# Mutating a minibinder against the acetylase RimI

The target was ribosomal protein S18 acetylase RimI from Xanthomonadales, possibly a single domain of it: MHIQAGDTELLIRSAEADDDEFILGLVERLVDFELPKWRKKNVVSEGIRRDLVKHLENQPPGSFLFVAEDAGSGKRLGFLHLQTVTDFFTGHLNCHISDIAVAKGADGQGIGRAMIGYAEDFAREHRCERLTLAVFPGNARARELYEGVGFGVELLRMAKPL

The starting binder had 63 residues: MSVSRIRAFLEREGNIIYYHFPYIDADGRKGEIVVEIDLDNFTPNSFKDAYEEFLRIADELAQ

In silico complex, binder last:
């Protein structure tokens, strides 16, 4: 799907096997902010990496990965991981953004916003009632983006270190 | 038949979602299993049910 992101025309497509290295190379972008005191960056990133490898190697039902490319150059600029999940309260399907990352050096070009727009279209096309995500409180940049495109806080996951 | 590392994907045409499961057979030939999801009969289990149907068809092909 072709999408305009600022001055860049993007192609957002299903990920293929030769995209795996690119996708896994962006895991560090998913922890590039302040974490809660009880979270270590290397442990969080390794957990994210393990989960992504699982989906790349043995794709479960309802799990879909996408790559955003510059339509002119073919340069990979980001990836998006979507999962269809059952809402705990309603039993209806939601579309969950499991991972969304923009390549270093491609920030500030509206690529993240374009990938969220793609996720919205995907959710509408596939009978999902809501688009959902989880974001660490210290990820101020992502929170500003999500609020700017209409996300609101629905539920807070609390933790107490023991 | 081995389907590891080949990614399934969705395509929608009108009122049908096509769930595509590409594979490579024992002879190295490319194929795919496509399971249709009719949106008139859609449920929260439709993607899981389609995946289970894919597995059943894949077992039949592998014997």
């Amino acid at each position: 799907m072709h999408i305009q992101a600022g001055d860049t025309e993007l192609l957002i497509r299903s990920a293929e096997a030769d995209d795996d290295e690119f996708i896994l190379g962006l895991v560090e972008r998913l922890v590039d902010f302040e974490l809660p005191k009880w979270r270590k960056k290397n442990v969080v990133s390794e957990g994210i990496r393990r989960d992504l490898v699982k989906h790349l190697e043995n794709q479960p039902p309802g799990s879909f990965l996408f790559v955003a490319e510059d339509a002119g150059s073919g340069k990979r600029l980001g990836f998006l991981h979507l999962q269809t999940v059952t809402d705990f309260f309603t039993g209806h399907l939601n579309c969950h953004i499991s991972d969304i990352a923009v390549a270093k050096g491609a920030d500030g070009q509206g690529i993240g916003r374009a990938m969220i727009g793609y996720a919205e279209d995907f959710a509408r096309e596939h009978r999902c009632e809501r688009l959902t995500l989880a974001v660490f409180p210290g990820n101020a940049r992502a929170r500003e983006l999500y609020e700017g495109v209409g996300f609101g806080v629905e539920l807070l996951r609390m933790a107490k270190p023991l | 038949m081995s389907v590891s590392r080949i990614r399934a994907f969705l395509e929608r045409e009108g009122n049908i979602i096509y769930y595509h499961f590409p594979y490579i057979d024992a002879d190295g030939r490319k194929g795919e299993i496509v399971v249709e999801i009719d949106l008139d009969n859609f449920t929260p289990n439709s993607f899981k049910d389609a995946y289970e149907e894919f597995l059943r068809i894949a077992d039949e092909l592998a014997q």

The site on RimI included the stretch from Leu56 to Phe64, residues from Ser14 to Asp20, strand residues Thr84 and Leu93, and a helix carrying Phe122, Glu125 and His126 that led into a loop at Arg127. All structures were modelled, so every effect on binding is a prediction rather than a measurement. Each round mutated the incumbent, the best binder so far.

Round 1. R12K replaced an arginine in the binder's first strand that lay against target Glu125, formed a salt bridge with it and hydrogen-bonded to its backbone. With R12K in place, the binder was predicted to underperform the incumbent, and the mutation was dropped. Lys12 still rested on Glu125 but made neither polar interaction. Lysine keeps the positive charge, so the missing ingredient was probably the reach and hydrogen-bonding geometry of arginine's guanidinium group.

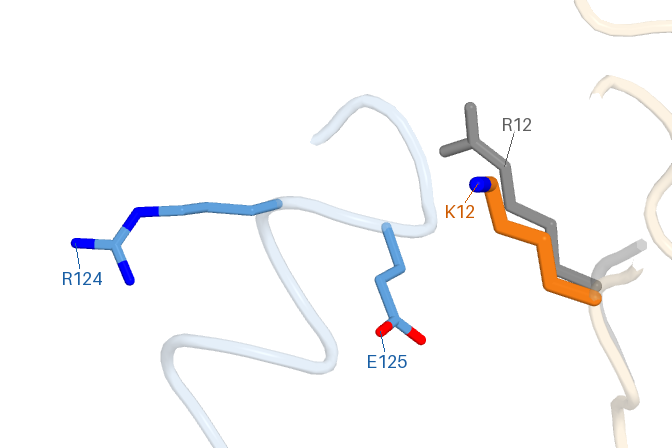
R12K is shown near Arg124 and Glu125, with the old side chain gray, the new one orange and target residues blue. In every panel, a dashed line is a polar contact in that particular model; the discussion ignores those that don't recur across predictions.

Round 2. M1G removed the side chain of the binder's first residue, which had no steady contact with RimI. The change was predicted to be roughly neutral, and the incumbent stayed. Gly1 was no more engaged than the methionine, which likely explains the result. Elsewhere, binder Phe47 lost its contact with target His126 at no evident cost.

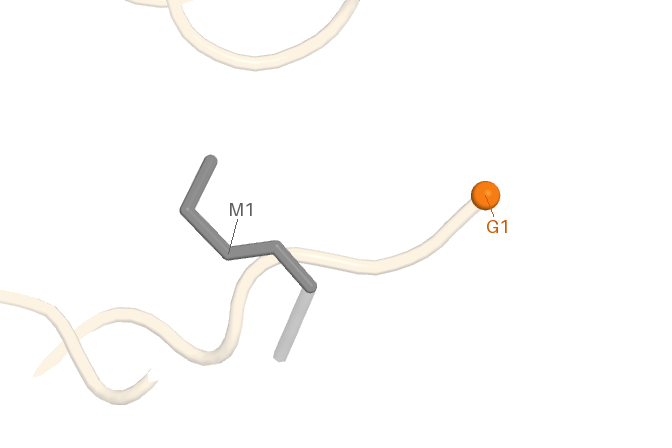
M1G is shown with the old binder laid onto the new pose and no target residue near enough to draw.

Round 3. I17T+Y19Q+F42K altered the binder's second strand and a loop. In the strand, Ile17 had touched target His126, while Tyr19 had leaned on target Phe64 and hydrogen-bonded to the Gly62 backbone. In the loop, Phe42 had covered target Leu93 and Arg127. The predicted effect was much weaker binding, and the set was discarded. The variant could not be placed reliably on RimI. Making a hydrophobic face polar was the likely cause, although the individual effects could not be separated.

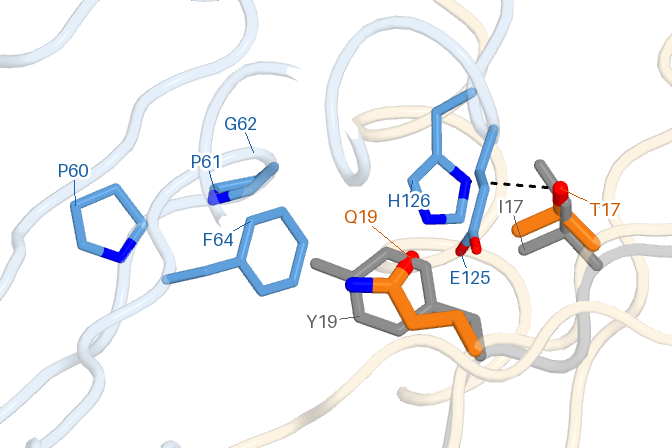
Y19Q and I17T appear with target Pro60, Pro61, Gly62, Phe64, Glu125 and His126.

Round 4. F9R put a charge in the first strand, where the phenylalanine had only grazed target Ser14 and Phe64. In the model, F9R appeared to leave the binder far worse at binding, so Phe9 stayed. No dependable bound arrangement emerged. Such light contacts do not explain the loss; the ring may have supported the binder's own fold.

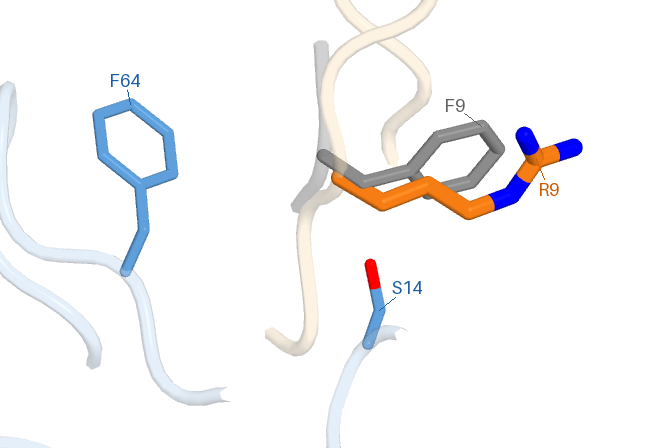
F9R is drawn beside target Ser14 and Phe64.

Round 5. L39H changed a loop leucine that lay against target Arg127 and hydrogen-bonded to it through the binder's backbone. L39H made predicted binding weaker and was not kept. His39 retained both interactions, so the contacts offer no direct explanation. Perhaps an aliphatic side chain suited the nonpolar stem of Arg127 better than a polar ring did.

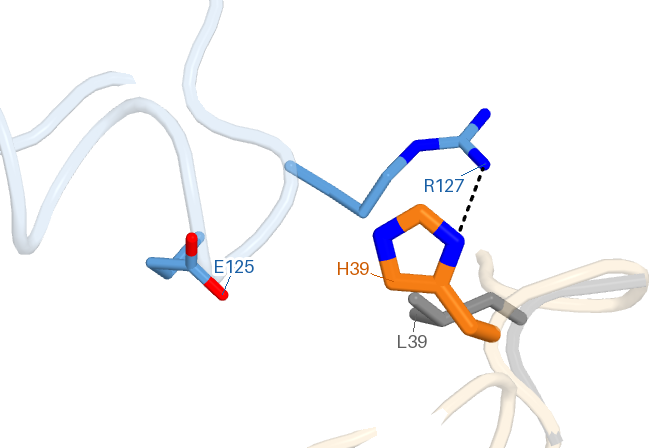
L39H is shown with target Glu125 and Arg127.

Round 6. R7K+L10K+Y19F spanned the first and second strands. Binder Arg7 had formed a salt bridge with target Asp20, touched Leu56 and hydrogen-bonded to that leucine's backbone. Binder Leu10 had nestled among target Phe64, Phe122 and His126, and binder Tyr19 had engaged target Gly62 and Phe64. Predicted affinity afterward was greatly reduced, and the incumbent stood. The binder's position became uncertain. A lysine charge among aromatic rings was a plausible cause, but removing the tyrosine hydroxyl or shortening residue 7 could also have contributed.

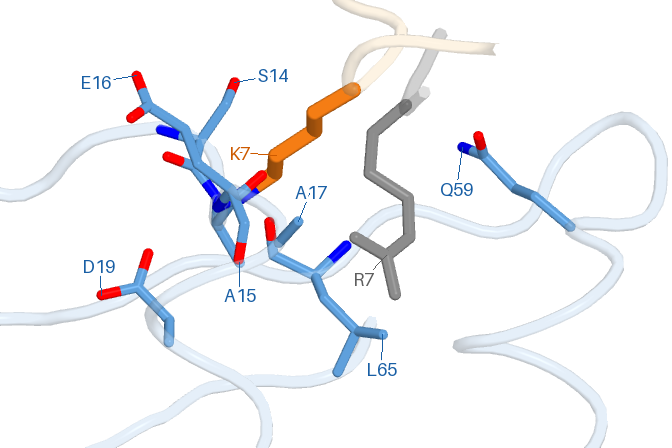
R7K is shown near target Ala15, Glu16, Ala17 and Gln59, with the variant laid onto the earlier design's pose.

Round 7. L10N changed only the leucine seated among target Phe64, Phe122 and His126. With L10N in place, the binder was predicted to fall far short of the incumbent, and Leu10 was retained. The model found no convincing complex. Asparagine is close to leucine in size, but its amide is costly to bury without hydrogen-bond partners, suggesting that this aromatic patch needed a nonpolar occupant.

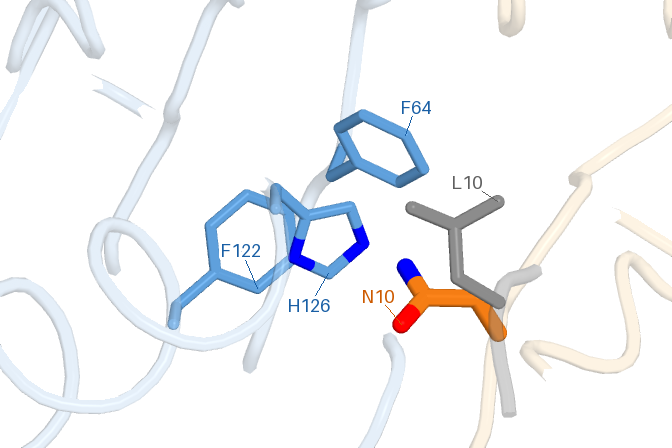
L10N appears with target Phe64, Phe122 and His126.

Round 8. F47E replaced a phenylalanine in the binder's helix that rested on target Thr84, Leu93 and His126. The variant was predicted to be a far worse binder and was set aside. Its contacts could not be assigned with confidence. Glutamate both removed a broad ring and brought a charge to a partly hydrophobic surface, and either could have hurt.

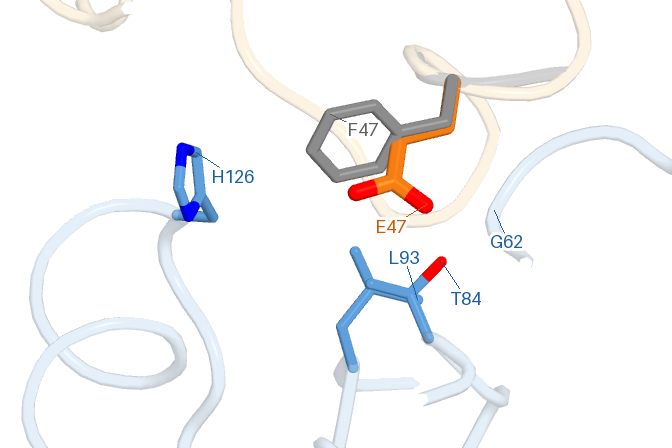
F47E is shown with target Gly62, Thr84, Leu93 and His126, the variant laid onto the earlier design's pose.

Round 9. L39Q returned to the loop leucine that lay along target Arg127. The expected effect was weaker binding, so the incumbent remained. The placement of this variant was too uncertain to read. Together with L39H, the result suggested that polar side chains were a poor substitute for leucine here.

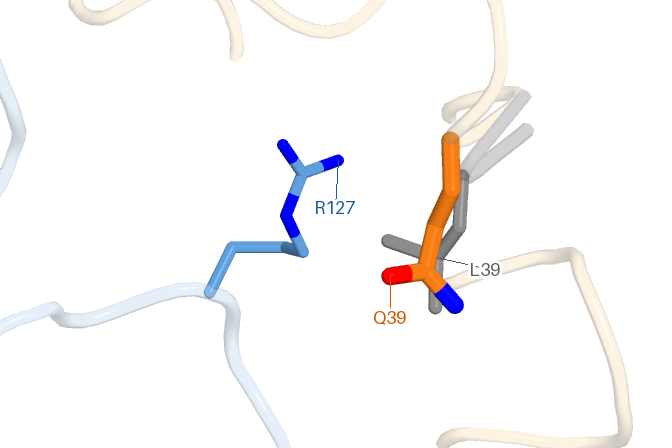
L39Q is drawn beside target Arg127.

Round 10. Y51S shortened a helix residue whose ring had sat against target Pro61. In the model, Y51S appeared to leave the binder much less able to bind, and it was rejected. No trustworthy binding geometry resulted. Aromatic faces pair well with proline rings, and serine, despite keeping a hydroxyl, probably offered too little surface.

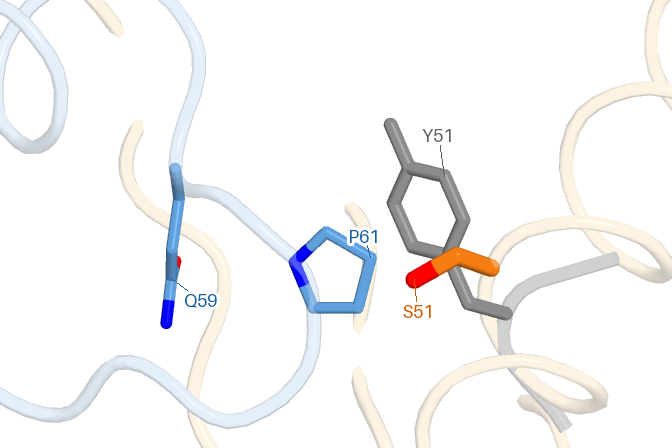
Y51S appears with target Gln59 and Pro61.

Round 11. F47M put a flexible, nonpolar chain in place of the ring that met target Thr84, Leu93 and His126. F47M made computed binding much weaker, and Phe47 stayed. Again the model could not settle on a complex. Since methionine fared badly as well as glutamate, charge alone was unlikely to explain this position's sensitivity. The ring's size and flat, rigid shape probably mattered.

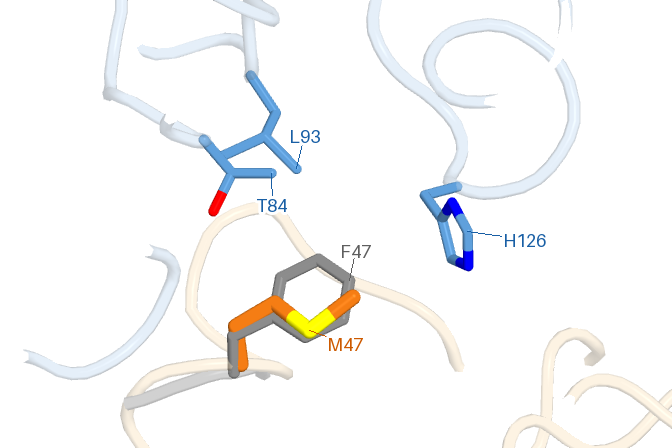
F47M is shown with target Thr84, Leu93 and His126.

Round 12. R12Y exchanged the arginine paired with target Glu125 for an aromatic residue. Modelled affinity after R12Y was sharply reduced, and the starting design remained the incumbent. There was no reliable view of Tyr12 at the interface. Tyrosine cannot form a salt bridge and, like lysine, presumably could not reproduce arginine's hydrogen bond to the target backbone.

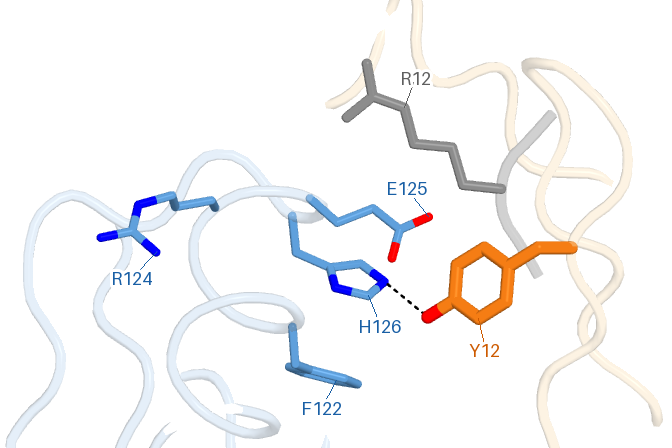
R12Y is drawn with target Phe122, Arg124, Glu125 and His126.

Round 13. R7N shortened and neutralized the first-strand arginine that had reached target Asp20 and Leu56. With R7N in place, the binder was predicted to outperform the incumbent, and it became the new one. Asn7 hydrogen-bonded to the backbone of target Ala15. Meanwhile, binder Arg5 settled against target Ala17 and Leu56 and took over the hydrogen bond to the Leu56 backbone. The gain may have come from adding a new polar anchor while a nearby arginine filled the vacated role.

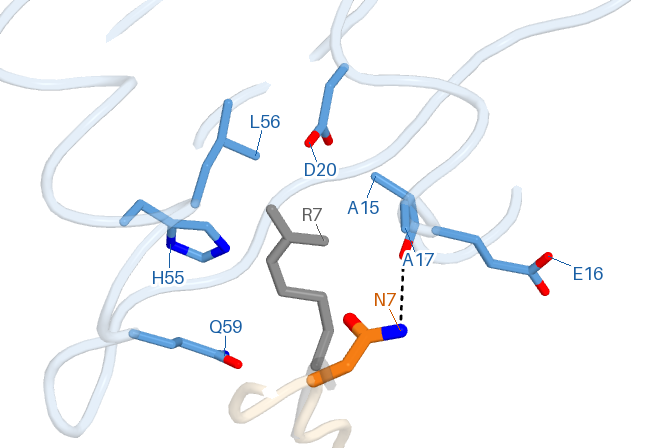
R7N appears among target residues including Ala15, Ala17, Asp20 and Leu56.

Round 14. N7R+D27K+L39M changed the asparagine bonded to target Ala15, a loop aspartate with no steady target contact, and the leucine beside target Arg127. The predicted result was a much poorer binder, so the R7N design stayed. Arg7 recovered its original interactions, Met39 kept the leucine's, and Lys27 found no lasting partner on RimI. Binder Arg5 no longer lay against target Ala17 and Leu56, nor binder Ile6 against target Gln59. These shifts hardly explain so large a drop; the charge reversal at position 27 may have acted indirectly, but it was not tested alone.

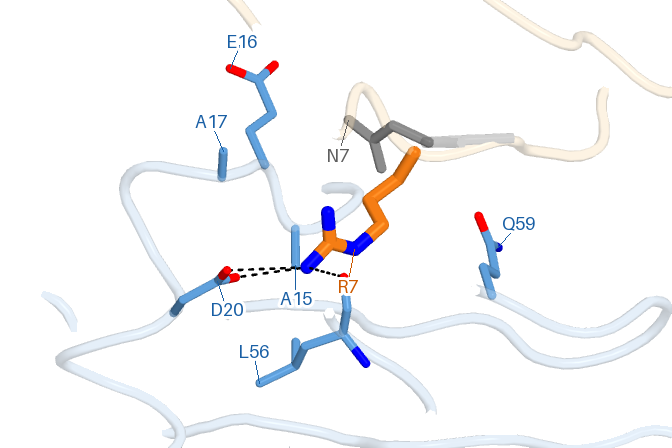
N7R is shown with target Ala15, Glu16, Ala17, Asp20, Leu56 and Gln59.

Round 15. R12K was now made in the R7N design, where Arg12 touched target Glu125 and hydrogen-bonded to its backbone without a salt bridge. The predicted effect was far weaker binding, and Arg12 was kept. Lys12 stayed against Glu125 but lost the hydrogen bond, and binder Ile6 lost contact with target Gln59. With no salt bridge to lose this time, the backbone hydrogen bond looked like an important part of arginine's contribution.

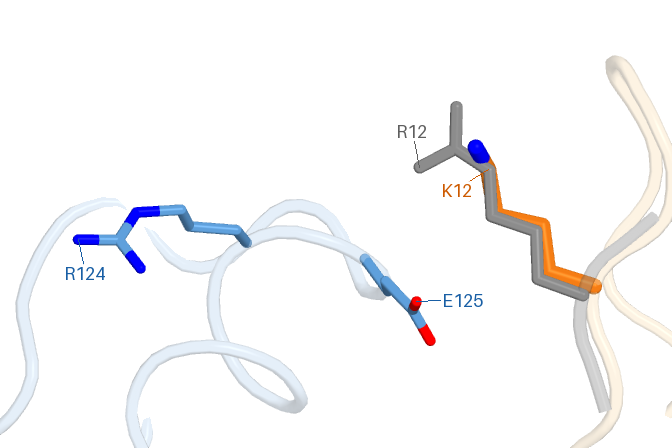
R12K is drawn beside target Arg124 and Glu125.

Round 16. N7R+P22L+L39M again changed the residues facing target Ala15 and Arg127, along with a second-strand proline that had no steady target contact. In the model, this set appeared to leave the binder far better at binding, and it became the incumbent. Arg7 touched target Ala17, paired with Asp20 and hydrogen-bonded to the Leu56 backbone, all interactions that binder Arg5 gave up. Met39 preserved the contacts with target Arg127. Binder Ile6 gained backbone hydrogen bonds to target Asn58 and Gln59, and binder Phe42 reached target His126. Leu22 had no steady partner on RimI, but proline lacks the backbone NH used in strand pairing, so replacing it may have improved the binder's sheet. Round 14 shared N7R+L39M, which points to P22L, the absence of D27K, or both as the difference.

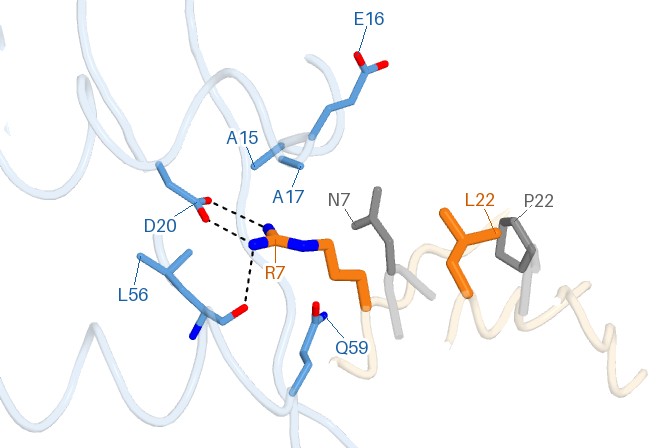
N7R and P22L are shown with target residues including Ala17, Asp20, Leu56 and Gln59.

Round 17. R7L+A8H+K48I replaced the arginine engaging target Ala17, Asp20 and Leu56, the adjacent alanine whose backbone bonded to target Gln59, and a helix lysine that only brushed target Pro61. The combination made predicted binding much weaker and was dropped. Leu7 touched only target Glu16, and Ile48 remained marginal. His8 kept the backbone bond, added hydrogen bonds to target Gln59 and Pro60, and lay against Gln59 and Phe64. Binder Tyr51 gained a bond to the target's Gln59 backbone, while binder Tyr19 lost its bond to target Gly62. The new contacts may have failed to repay the losses at binder positions 7 and 19, though no single mutation could be blamed.

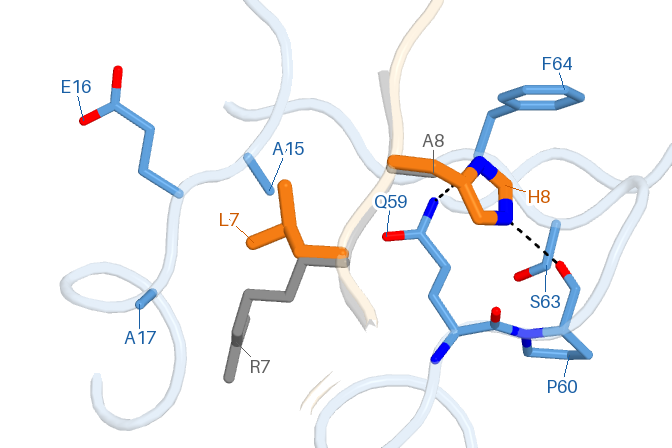
A8H and R7L appear with target residues including Glu16, Gln59, Pro60 and Phe64.

Round 18. A8L+F42Y+F47T changed the alanine bonded to target Gln59, the loop ring on target Leu93, His126 and Arg127, and the helix ring now on target Phe64, Thr84 and His126. Computed affinity afterward was greatly reduced, and the incumbent held. Leu8 kept its backbone bond and reached target Phe64, but Tyr42 lost target Leu93 and Thr47 only skimmed the surface. Binder Leu10 left target Phe122 and His126 while gaining a backbone bond to Ser14. Binder Arg12 traded its hydrogen bond to the backbone of target Glu125 for packing and a salt bridge. Losing the Phe47 ring was a plausible contributor, given rounds 8 and 11, although its share here was not isolated.

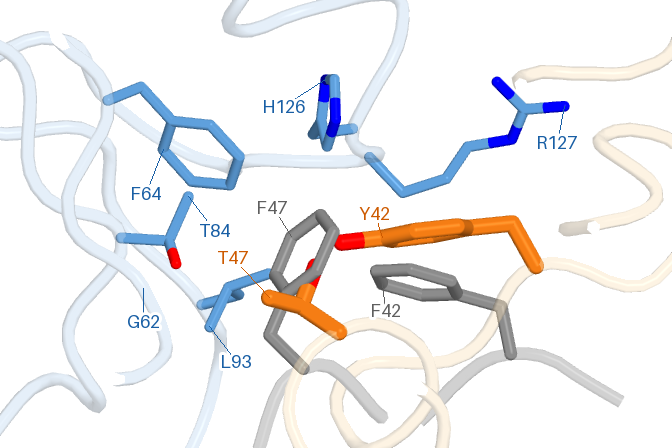
F47T and F42Y are drawn with target Gly62, Phe64, Thr84, Leu93, His126 and Arg127.

The best design overall came from round 16. Because position 7 had returned to arginine, it differed from the start only by P22L+L39M. Its interface was modelled with confidence, and it was predicted to bind far better than the starting binder.

Its sequence was: MSVSRIRAFLEREGNIIYYHFLYIDADGRKGEIVVEIDMDNFTPNSFKDAYEEFLRIADELAQ

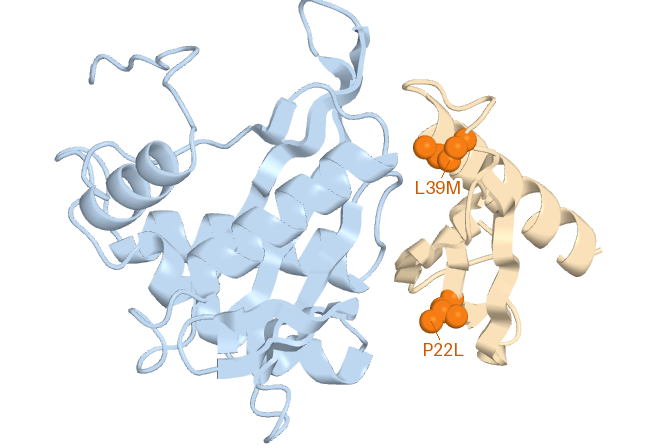
The whole final complex is shown with RimI pale blue, the binder pale orange and the side chains changed by P22L+L39M as orange spheres.

The predictions favored a binder with a well-fitted hydrophobic centre. Single mutations supported a nonpolar Leu10 among target Phe64, Phe122 and His126, an aromatic Phe47 near target Thr84, and the Tyr51 ring on target Pro61. Binder Ile17, Tyr19 and Phe42 extended this face but were changed only in combinations, and Pro44 went untested. Beside target Arg127, leucine was preferred to polar replacements at binder position 39, and methionine was compatible with the best design.

Around that centre, the predictions favored hydrogen bonds to the target's backbone, especially from binder Arg12 to target Glu125. Binder position 7 accommodated arginine or asparagine, depending on context, while the backbone at positions 6 and 8 held target Gln59. Residues with little direct contact also deserved care: the best design kept Phe9 and Asp27 and carried leucine in place of the strand proline at 22. The changes to avoid, on this computed evidence, were polar or charged groups in the hydrophobic centre, loss of the rings at 9, 47 or 51, and replacement of Arg12, even by lysine.